The binder covers a patch of a bacterial peptidase C51 domain-containing protein where a strand runs into a glycine-rich loop, offering exposed backbone between hydrophobic side chains. Neighbouring loops complete the surface. All structures and outcomes described here are model predictions, and none has been tested experimentally.

Target sequence: MLAVAGAQADAAVREQPRNSNRGPEVDAYLRRAGVHPGLAWCCAFTYWCFDEAAQQAGRINPMFKTAGCLNHWQNAQRQGARRLLARDAVADPSAVPPGAIFIMDFGGGLGHTGFVERIEGGYIHTIEGNTDASQGREGGGVYRLQRKLASINKGFIDYAGV

Starting sequence of the 83-residue minibinder: RRGRMTAEEFQEFMRELAEIAREVIEENEDDDELSGWDMFMAFLSSARDVIDEYFNEDDFEYNSEMYKRIKRMFFRLLRERRR

Backbone model:
């Protein structure tokens, strides 16, 4: 799934219009997750990538089907995924494998999510949808970012053993 | 569990968030190493108590619409400050 996510970032998938939560790729992410276009799509992007990777490999997609990142956190273990709490990841970053899904929780059901590509020196290198690394010049889209590991306040979901 | 905000509650909610957003932008605008997205994440963290007070966490469609409005408001304030 990281190769699938990376290809979307390399293609510079963007919202159309800018910052609309819309666009041909964005709408497809949301549709795959079973929701209407125009919604927050960071979690739908991760689901879409897992589903594409499973189809390319001829395998069943292991990811819990949802467009809600906190709903994903609450239900991932039903699929057999491992959850790693944020404080445990800070204590042992090597426990977070490439392809893990980070979860940030902002209260009130608001959250953000994306893929971990790798962790180096207290930073995670991510591939994320529904974000903007262009400072507004290109708008929301799929981007590679760096974040402090400690800024991930909820935890990580790992499907590697599923 | 809190239901969806009334129009009056929403106006107050957004006013409180705008105040927090302005403070975060002012505190961080001279730091060349912070992206707009970094400032937005700091803002959401600072606003957690207000978000928790007003949101029904089970209402994905409503919260998704509110997230879009919050993000739009934040980056509008950031652009206005940078002019």
């Amino acid at each position: 799934m990281l190769a699938v996510a990376g290809a979307q970032a390399d293609a510079a998938v963007r919202e159309q219009p800018r910052n609309s939560n819309r666009g041909p790729e964005v709408d497809a992410y949301l549709r795959r997750a079973g929701v209407h276009p125009g919604l927050a799509w960071c979690c739908a992007f991760t689901y879409w990538c897992f589903d594409e990777a499973a189809q390319q490999a001829g395998r069943i997609n292991p990811m819990f089907k949802t467009a809600g990142c906190l709903n994903h956190w609450q239900n991932a273990q039903r699929q057999g995924a491992r959850r790693l709490l944020a404080r445990d990841a800070v204590a042992d970053p090597s426990a977070v494998p490439p392809g893990a899904i980070f979860i940030m929780d902002f209260g009130g059901g608001l959250g953000h999510t994306g893929f971990v590509e790798r962790i180096e020196g207290g930073y995670i290198h991510t591939i994320e949808g529904n974000t903007d690394a262009s400072q507004g010049r290109e708008g929301g889209g799929v981007y590679r970012l760096q974040r402090k590991l400690a800024s991930i306040n909820k935890g990580f979901i790992d499907y590697a053993g599923v | 569990r809190r239901g969806r905000m009334t129009a009056e509650e929403f106006q107050e909610f957004m006013r409180e968030l705008a105040e927090i957003a302005r403070e975060v932008i002012e505190e961080n605008e001279d730091d060349d190493e912070l992206s707009g997205w970094d400032m937005f994440m700091a803002f959401l963290s600072s606003a957690r108590d207000v978000i928790d007070e007003y949101f029904n966490e089970d209402d994905f469609e409503y919260n998704s619409e509110m997230y879009k409005r919050i993000k739009r408001m934040f980056f509008r304030l950031l652009r206005e400050r940078r002019r």

The binder's second helix lies along target Met104 to Gly108, while its third reaches target Leu39, Ala67 and Leu110. Each candidate carries mutations in the binder and is compared with the incumbent, the best design so far.

## Candidate 1: Phe60Trp

Phe60, in the third helix, rests against target Leu39, Ala67 and Gly68. Phe60Trp is predicted to make the binder less potent than the incumbent. No reliable binding arrangement emerges, possibly because the larger indole overfills a site that accommodates a phenyl ring.

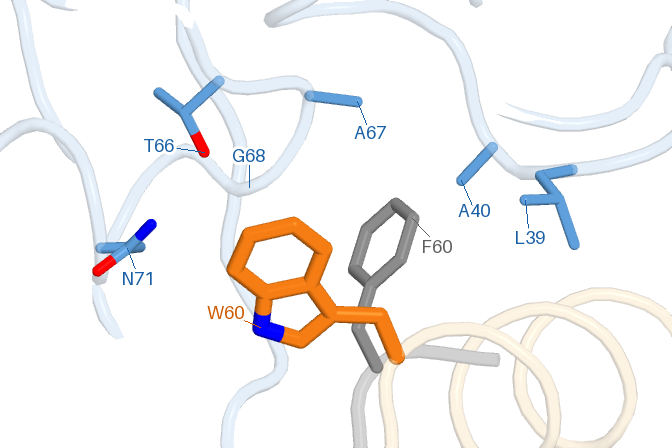
Phe60Trp is shown near target Leu39, Ala67 and Gly68, with the old side chain gray, the new one orange and target residues blue. Only one of the repeated predictions is pictured each time, with dashes for its possible hydrogen bonds; the text follows the consensus of the predictions, so the two can differ.

## Candidate 2: Leu44Tyr

Leu44, in the second helix, lies against target Phe106. Leu44Tyr is predicted to be strongly destabilizing for binding. The binder cannot be placed with confidence, which suggests that a rigid ring with a polar tip fits this hydrophobic contact poorly.

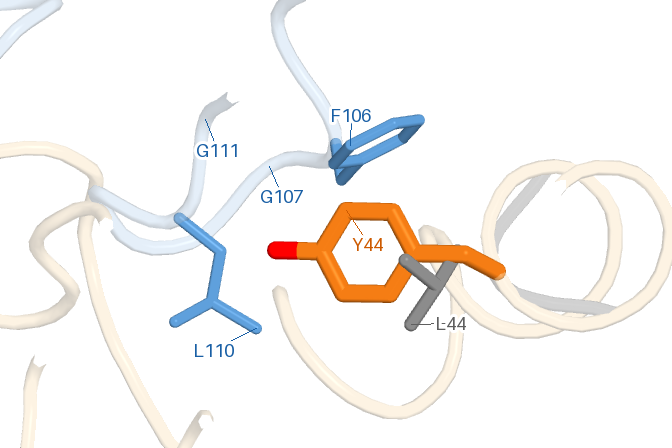
Leu44Tyr, overlaid on the incumbent's pose, is shown near target Phe106 and Leu110.

## Candidate 3: Arg48Ile

Arg48, a turn further along, contacts target Phe106 and forms both a salt bridge and a backbone hydrogen bond with target Asp105. With Arg48Ile, predicted binding falls sharply. The modelled complex is uncertain, but isoleucine lacks the reach, charge and hydrogen-bond donors of arginine, and any of these may matter.

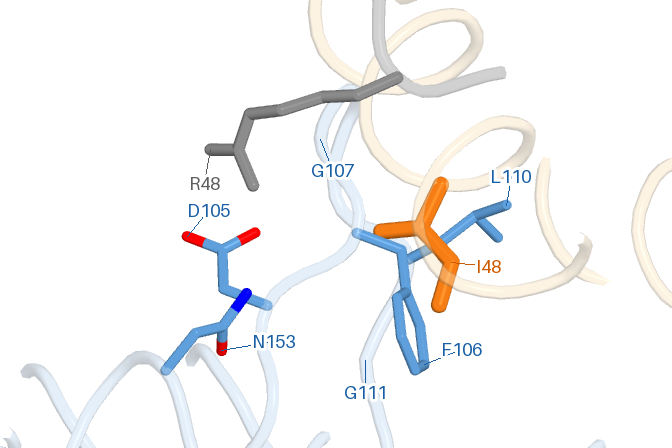
Arg48Ile, overlaid on the incumbent's pose, is shown near target Asp105 and Phe106.

## Candidate 4: Ser64Met

Ser64, in the third helix, sits against target Leu39. Ser64Met registers as a large predicted loss, with no dependable pose. Although methionine suits a leucine neighbour chemically, the helix probably passes too close to the target to admit it.

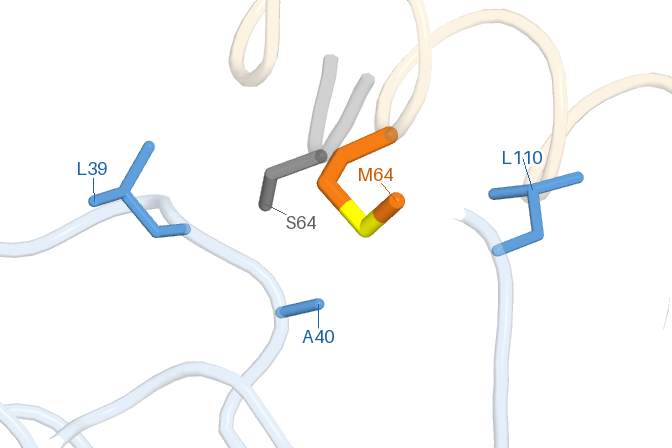
Ser64Met is shown near target Leu39, Ala40 and Leu110.

## Candidate 5: Glu61Ile, Ser64Val and Ile70Val

All three positions lie in the third helix. Glu61 grazes target His36 and Leu39, Ser64 meets that same leucine, and Ile70 brushes target Leu110. Together the mutations leave the modelled hold on the target much looser, and the binder's placement is unresolved. Crowding at position 64 could contribute, but the effects cannot be separated.

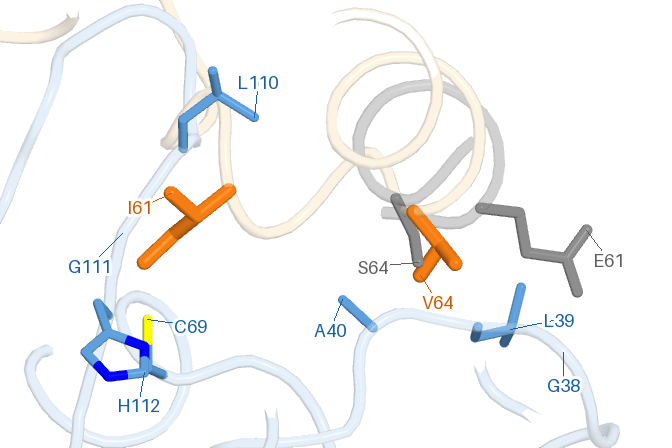
Ser64Val and Glu61Ile, overlaid on the incumbent's pose, are shown near target Leu39, Ala40 and Leu110.

## Candidate 6: Trp37Tyr, Phe60Ile and Ser64Asn

Trp37, in the second helix, contacts target Thr131, while Phe60 and Ser64 flank target Leu39. The expected effect of the three mutations on affinity is detrimental. No trustworthy pose is available to explain it, although shrinking two aromatic residues and enlarging the serine could disturb both ends of the interface.

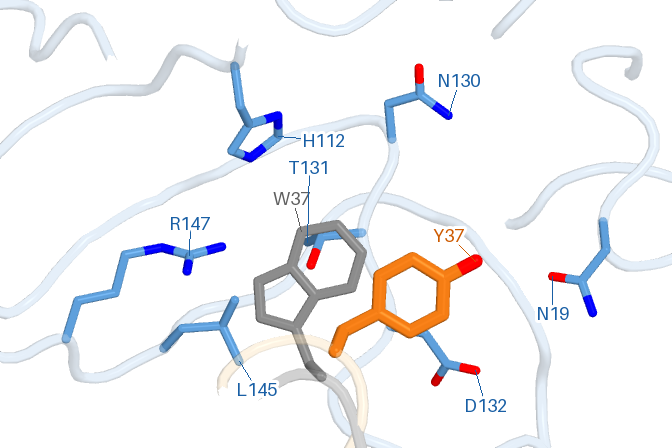
Trp37Tyr is shown near target Thr131, Asp132 and Arg147.

## Candidate 7: Ser64Asp

Here the serine beside target Leu39 is replaced alone. Ser64Asp is predicted to lower the binder's potency. The binder shifts, Asp64 finds no lasting partner, and binder Phe60 loses target Ala67 and Gly68. Every replacement tried at position 64 is larger than serine, so limited space is a plausible common cause, compounded here by a charge beside leucine.

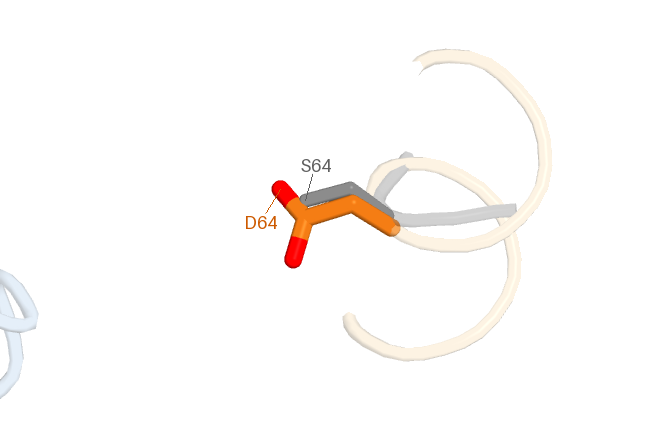
Ser64Asp is shown with the incumbent overlaid on the new pose and no target residue close enough to draw.

## Candidate 8: Met41Tyr, Leu44His and Glu57Arg

Met41 and Leu44 of the second helix both contact target Phe106, with Met41 also reaching target Met104. Glu57, in the following loop, touches target Gly108. The combination is computed to destabilize binding severely, and yields no credible arrangement. Polar rings may suit the hydrophobic patch poorly, as with Leu44Tyr, though the charge reversal could also contribute.

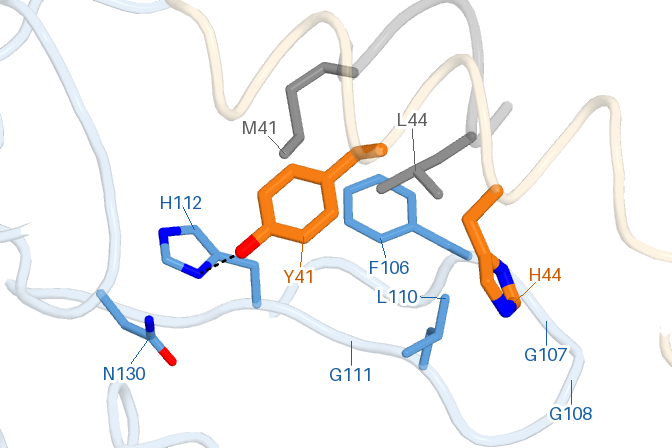
Met41Tyr and Leu44His are shown near target Phe106, Leu110 and His112.

## Candidate 9: Arg76Glu

Arg76, in the third helix, makes no persistent contact with the target. With Arg76Glu, predicted binding rises, and this candidate becomes the incumbent. Glu76 also stays clear of the target. Elsewhere, binder Glu61 settles against target His36 and Leu39, while binder Phe60 loses target Gly68. These small changes do not readily explain the gain, which may arise indirectly from reducing the positive charge on an arginine-rich helix.

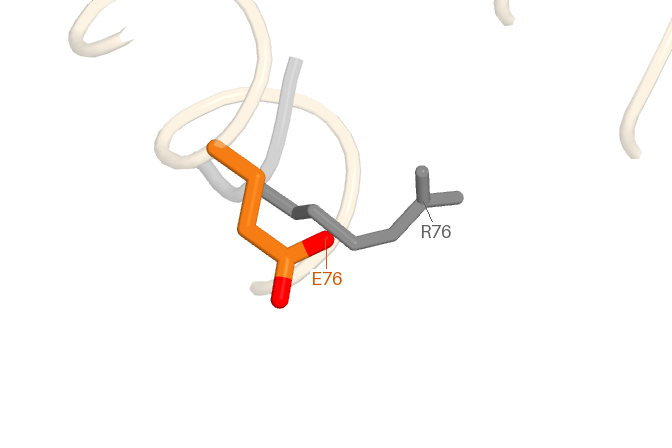
Arg76Glu is shown with no target residue close enough to draw.

## Candidate 10: Trp37Glu, Leu44Met and Ile51Asn

These positions span the second helix. In the incumbent, Trp37 lies against and hydrogen-bonds to target Thr131, Leu44 meets target Phe106, and Ile51 touches target Leu110. The set gives a large predicted gain and joins Arg76Glu in the new incumbent.

Glu37 keeps a hydrogen bond to target Thr131 and adds a salt bridge to target Arg147. Met44 remains against target Phe106, while Asn51 hydrogen-bonds to that residue's backbone and contacts target Gly107. Binder Met41, Asn63 and Tyr67 gain contacts with target Arg147, Leu110 and Phe106, respectively, whereas binder Glu57 loses target Gly108 and binder Glu61 loses target His36. Matching polar groups while preserving a flexible hydrophobic contact probably helps, but no single mutation can be credited.

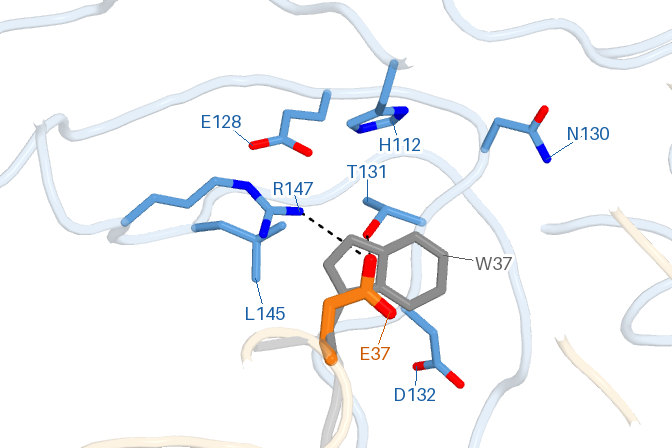
Trp37Glu is shown near target Thr131, Asp132 and Arg147.

## Candidate 11: Glu16Arg, Glu33Arg and Met41Asp

Glu16, in the first helix, and Glu33, in the loop after it, have no stable target partners. Met41 now contacts target Met104, Phe106, His112 and Arg147. The mutations leave the predicted hold about as it was, so the incumbent stays.

Arg16 remains unengaged, Arg33 skims target Tyr123, and binder Asn51 picks up target Leu110. Asp41 gives up target Phe106 and His112 but keeps target Met104 and forms a salt bridge with target Arg147, which may offset the lost packing.

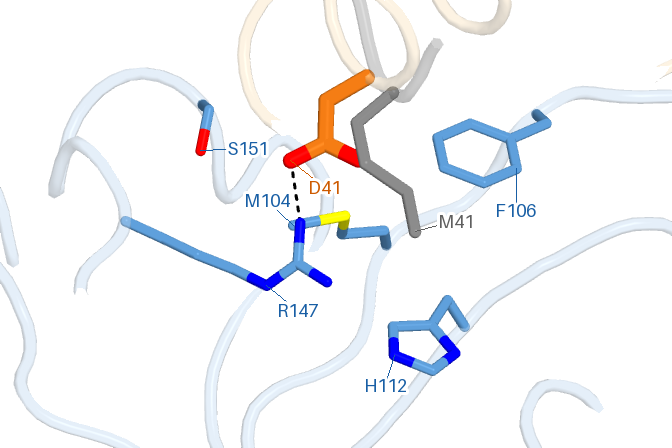
Met41Asp is shown near target Met104, Phe106, His112 and Arg147.

## Candidate 12: Met41Asp, Asp52Arg and Phe55Leu

Met41 lies in the site around target Met104. Asp52, in the same helix, touches target Gly107 and hydrogen-bonds to the backbone of target Gly108, while Phe55, in the adjoining loop, covers target Gly108 and Leu110. The expected effect on affinity is strongly detrimental.

The binder moves, none of the new side chains holds a contact, and binder Glu37 loses its salt bridge to target Arg147. Since Met41Asp is tolerated in candidate 11, suspicion falls on the other two mutations, which may release the target's glycine-rich loop.

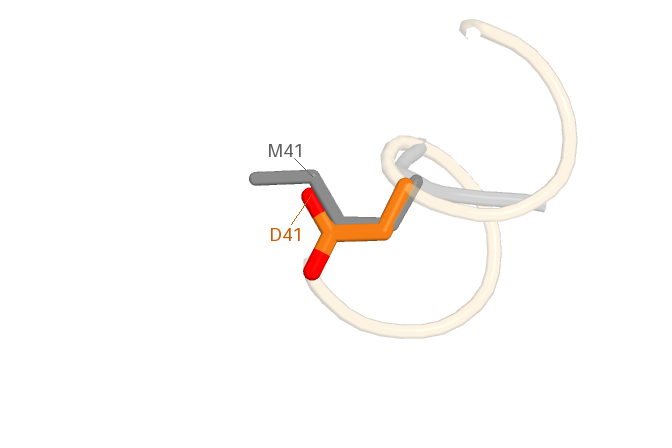
Met41Asp is shown with the incumbent overlaid on the new pose and no target residue close enough to draw.

## Candidate 13: Gly36Ser

Gly36, early in the second helix, has no consistent contact with the target. Gly36Ser is predicted to make the binder far less potent, and its position on the target becomes uncertain. Contacts do not explain this; the binder may need glycine's small size or backbone freedom here.

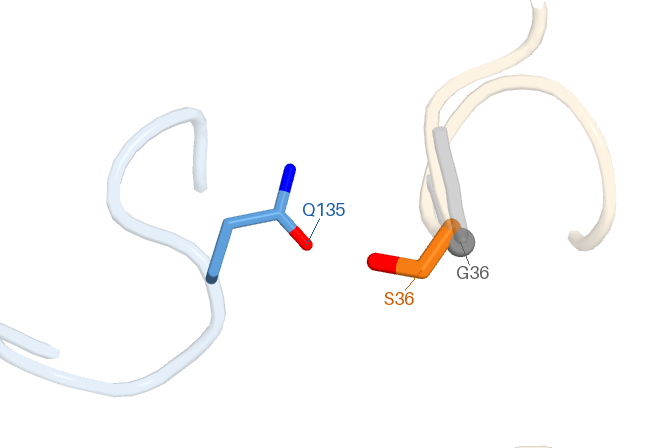
Gly36Ser, overlaid on the incumbent's pose, is shown near target Gln135.

## Candidate 14: Asn51Trp

Asn51 hydrogen-bonds to the backbone of target Phe106 and lies against target Gly107. Asn51Trp is computed to be highly destabilizing for binding.

Trp51 retains the hydrogen bond and trades target Gly107 for target Phe106 and Leu110. Binder Glu57 and Glu61 also gain target Gly109 and His36, respectively. The contacts alone therefore do not account for the loss, although the indole may be too bulky to sit comfortably against the loop.

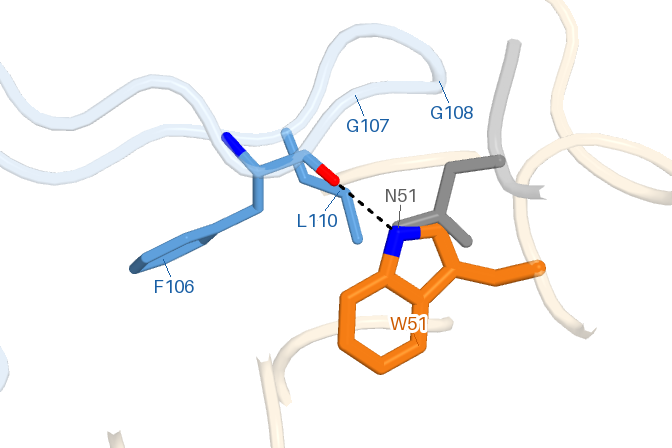
Asn51Trp is shown near target Phe106, Gly107 and Leu110.

## Candidate 15: Glu33Arg

Glu33, the loop residue with no regular target partner, is now mutated alone. Predicted binding is essentially flat, and the incumbent is retained. Arg33 again only grazes target Tyr123, suggesting that the position is too peripheral for its charge to matter much.

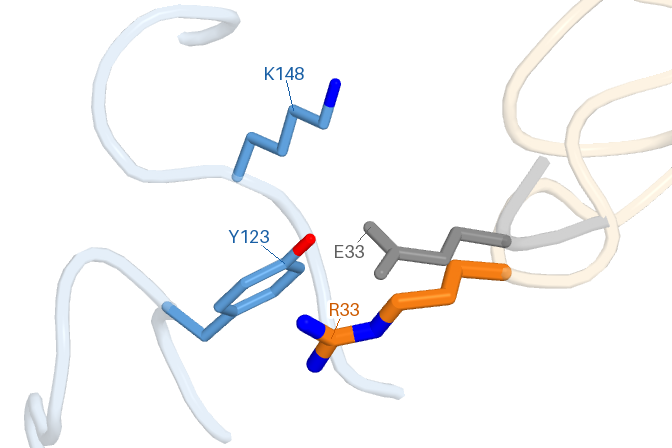
Glu33Arg is shown near target Tyr123 and Lys148.

## Candidate 16: Glu29Ile, Glu37Trp and Met41Leu

Glu29 is a loop residue that does not engage the target. Glu37 bonds to target Thr131 and Arg147, and Met41 contacts target Met104, Phe106, His112 and Arg147. The combination is roughly neutral in the prediction and is not carried forward.

Ile29 stays unengaged. Trp37 lacks the salt bridge, but lies against target Thr131 and Asp132 and hydrogen-bonds to the latter's backbone. Leu41 keeps methionine's partners except target His112, and binder Asn63 loses target Leu110. The salt bridge at position 37 thus appears replaceable, at least alongside these other changes.

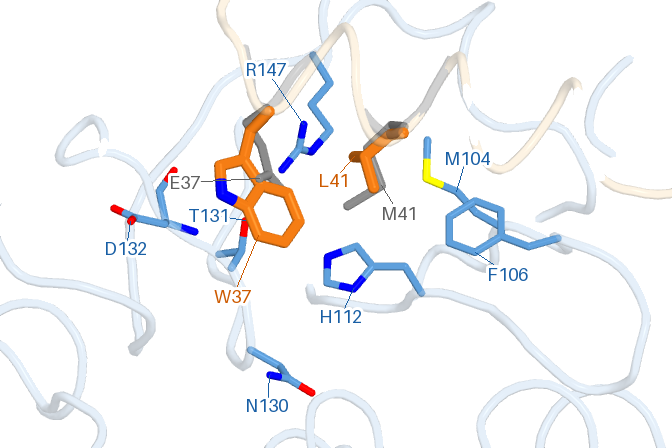
Met41Leu and Glu37Trp are shown near target Met104, Phe106, Thr131, Asp132 and Arg147.

## The resulting design

The best design is candidate 10, which carries Trp37Glu, Leu44Met, Ile51Asn and Arg76Glu. It is predicted to bind far better than the starting design, with a confidently modelled interface.

Final sequence: RRGRMTAEEFQEFMRELAEIAREVIEENEDDDELSGEDMFMAFMSSARDVNDEYFNEDDFEYNSEMYKRIKRMFFELLRERRR

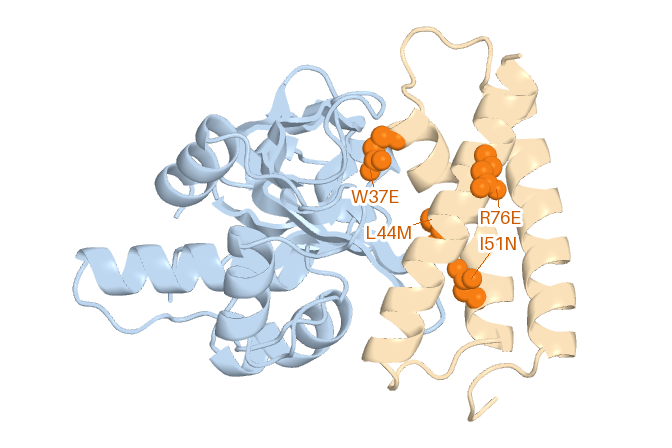
The final complex is shown with the target pale blue, the binder pale orange and the side chains that differ from the start as orange spheres.

## What the target wants from a binder

Around target Phe106, the predictions favor flexible, nonaromatic side chains at binder positions 41 and 44, with methionine at both in the best design and binder Tyr67 alongside. They also favor keeping binder Arg48, which ends up against target Phe106 and Gly107 without its initial salt bridge. The exposed backbone of target Phe106 and Gly108 is met by compact hydrogen-bonding residues, binder Asn51, Asp52 and Asn63, while binder Phe55 covers target Leu110. Beside target Leu39 and Ala40, the preferred pair is phenylalanine at binder position 60 and a small serine at 64, which in the final model hydrogen-bonds to the backbone of target Ala40.

The edge near target Thr131 and Arg147 appears more permissive. In the combinations tried, it accepts glutamate or tryptophan at binder position 37, and leucine or aspartate in place of methionine at 41. Away from the interface, the predictions favor keeping binder Gly36 and placing glutamate at 76. They argue against tyrosine at 44, isoleucine at 48, tryptophan at 51 or 60, larger side chains at 64, and replacing binder Asp52 and Phe55 together.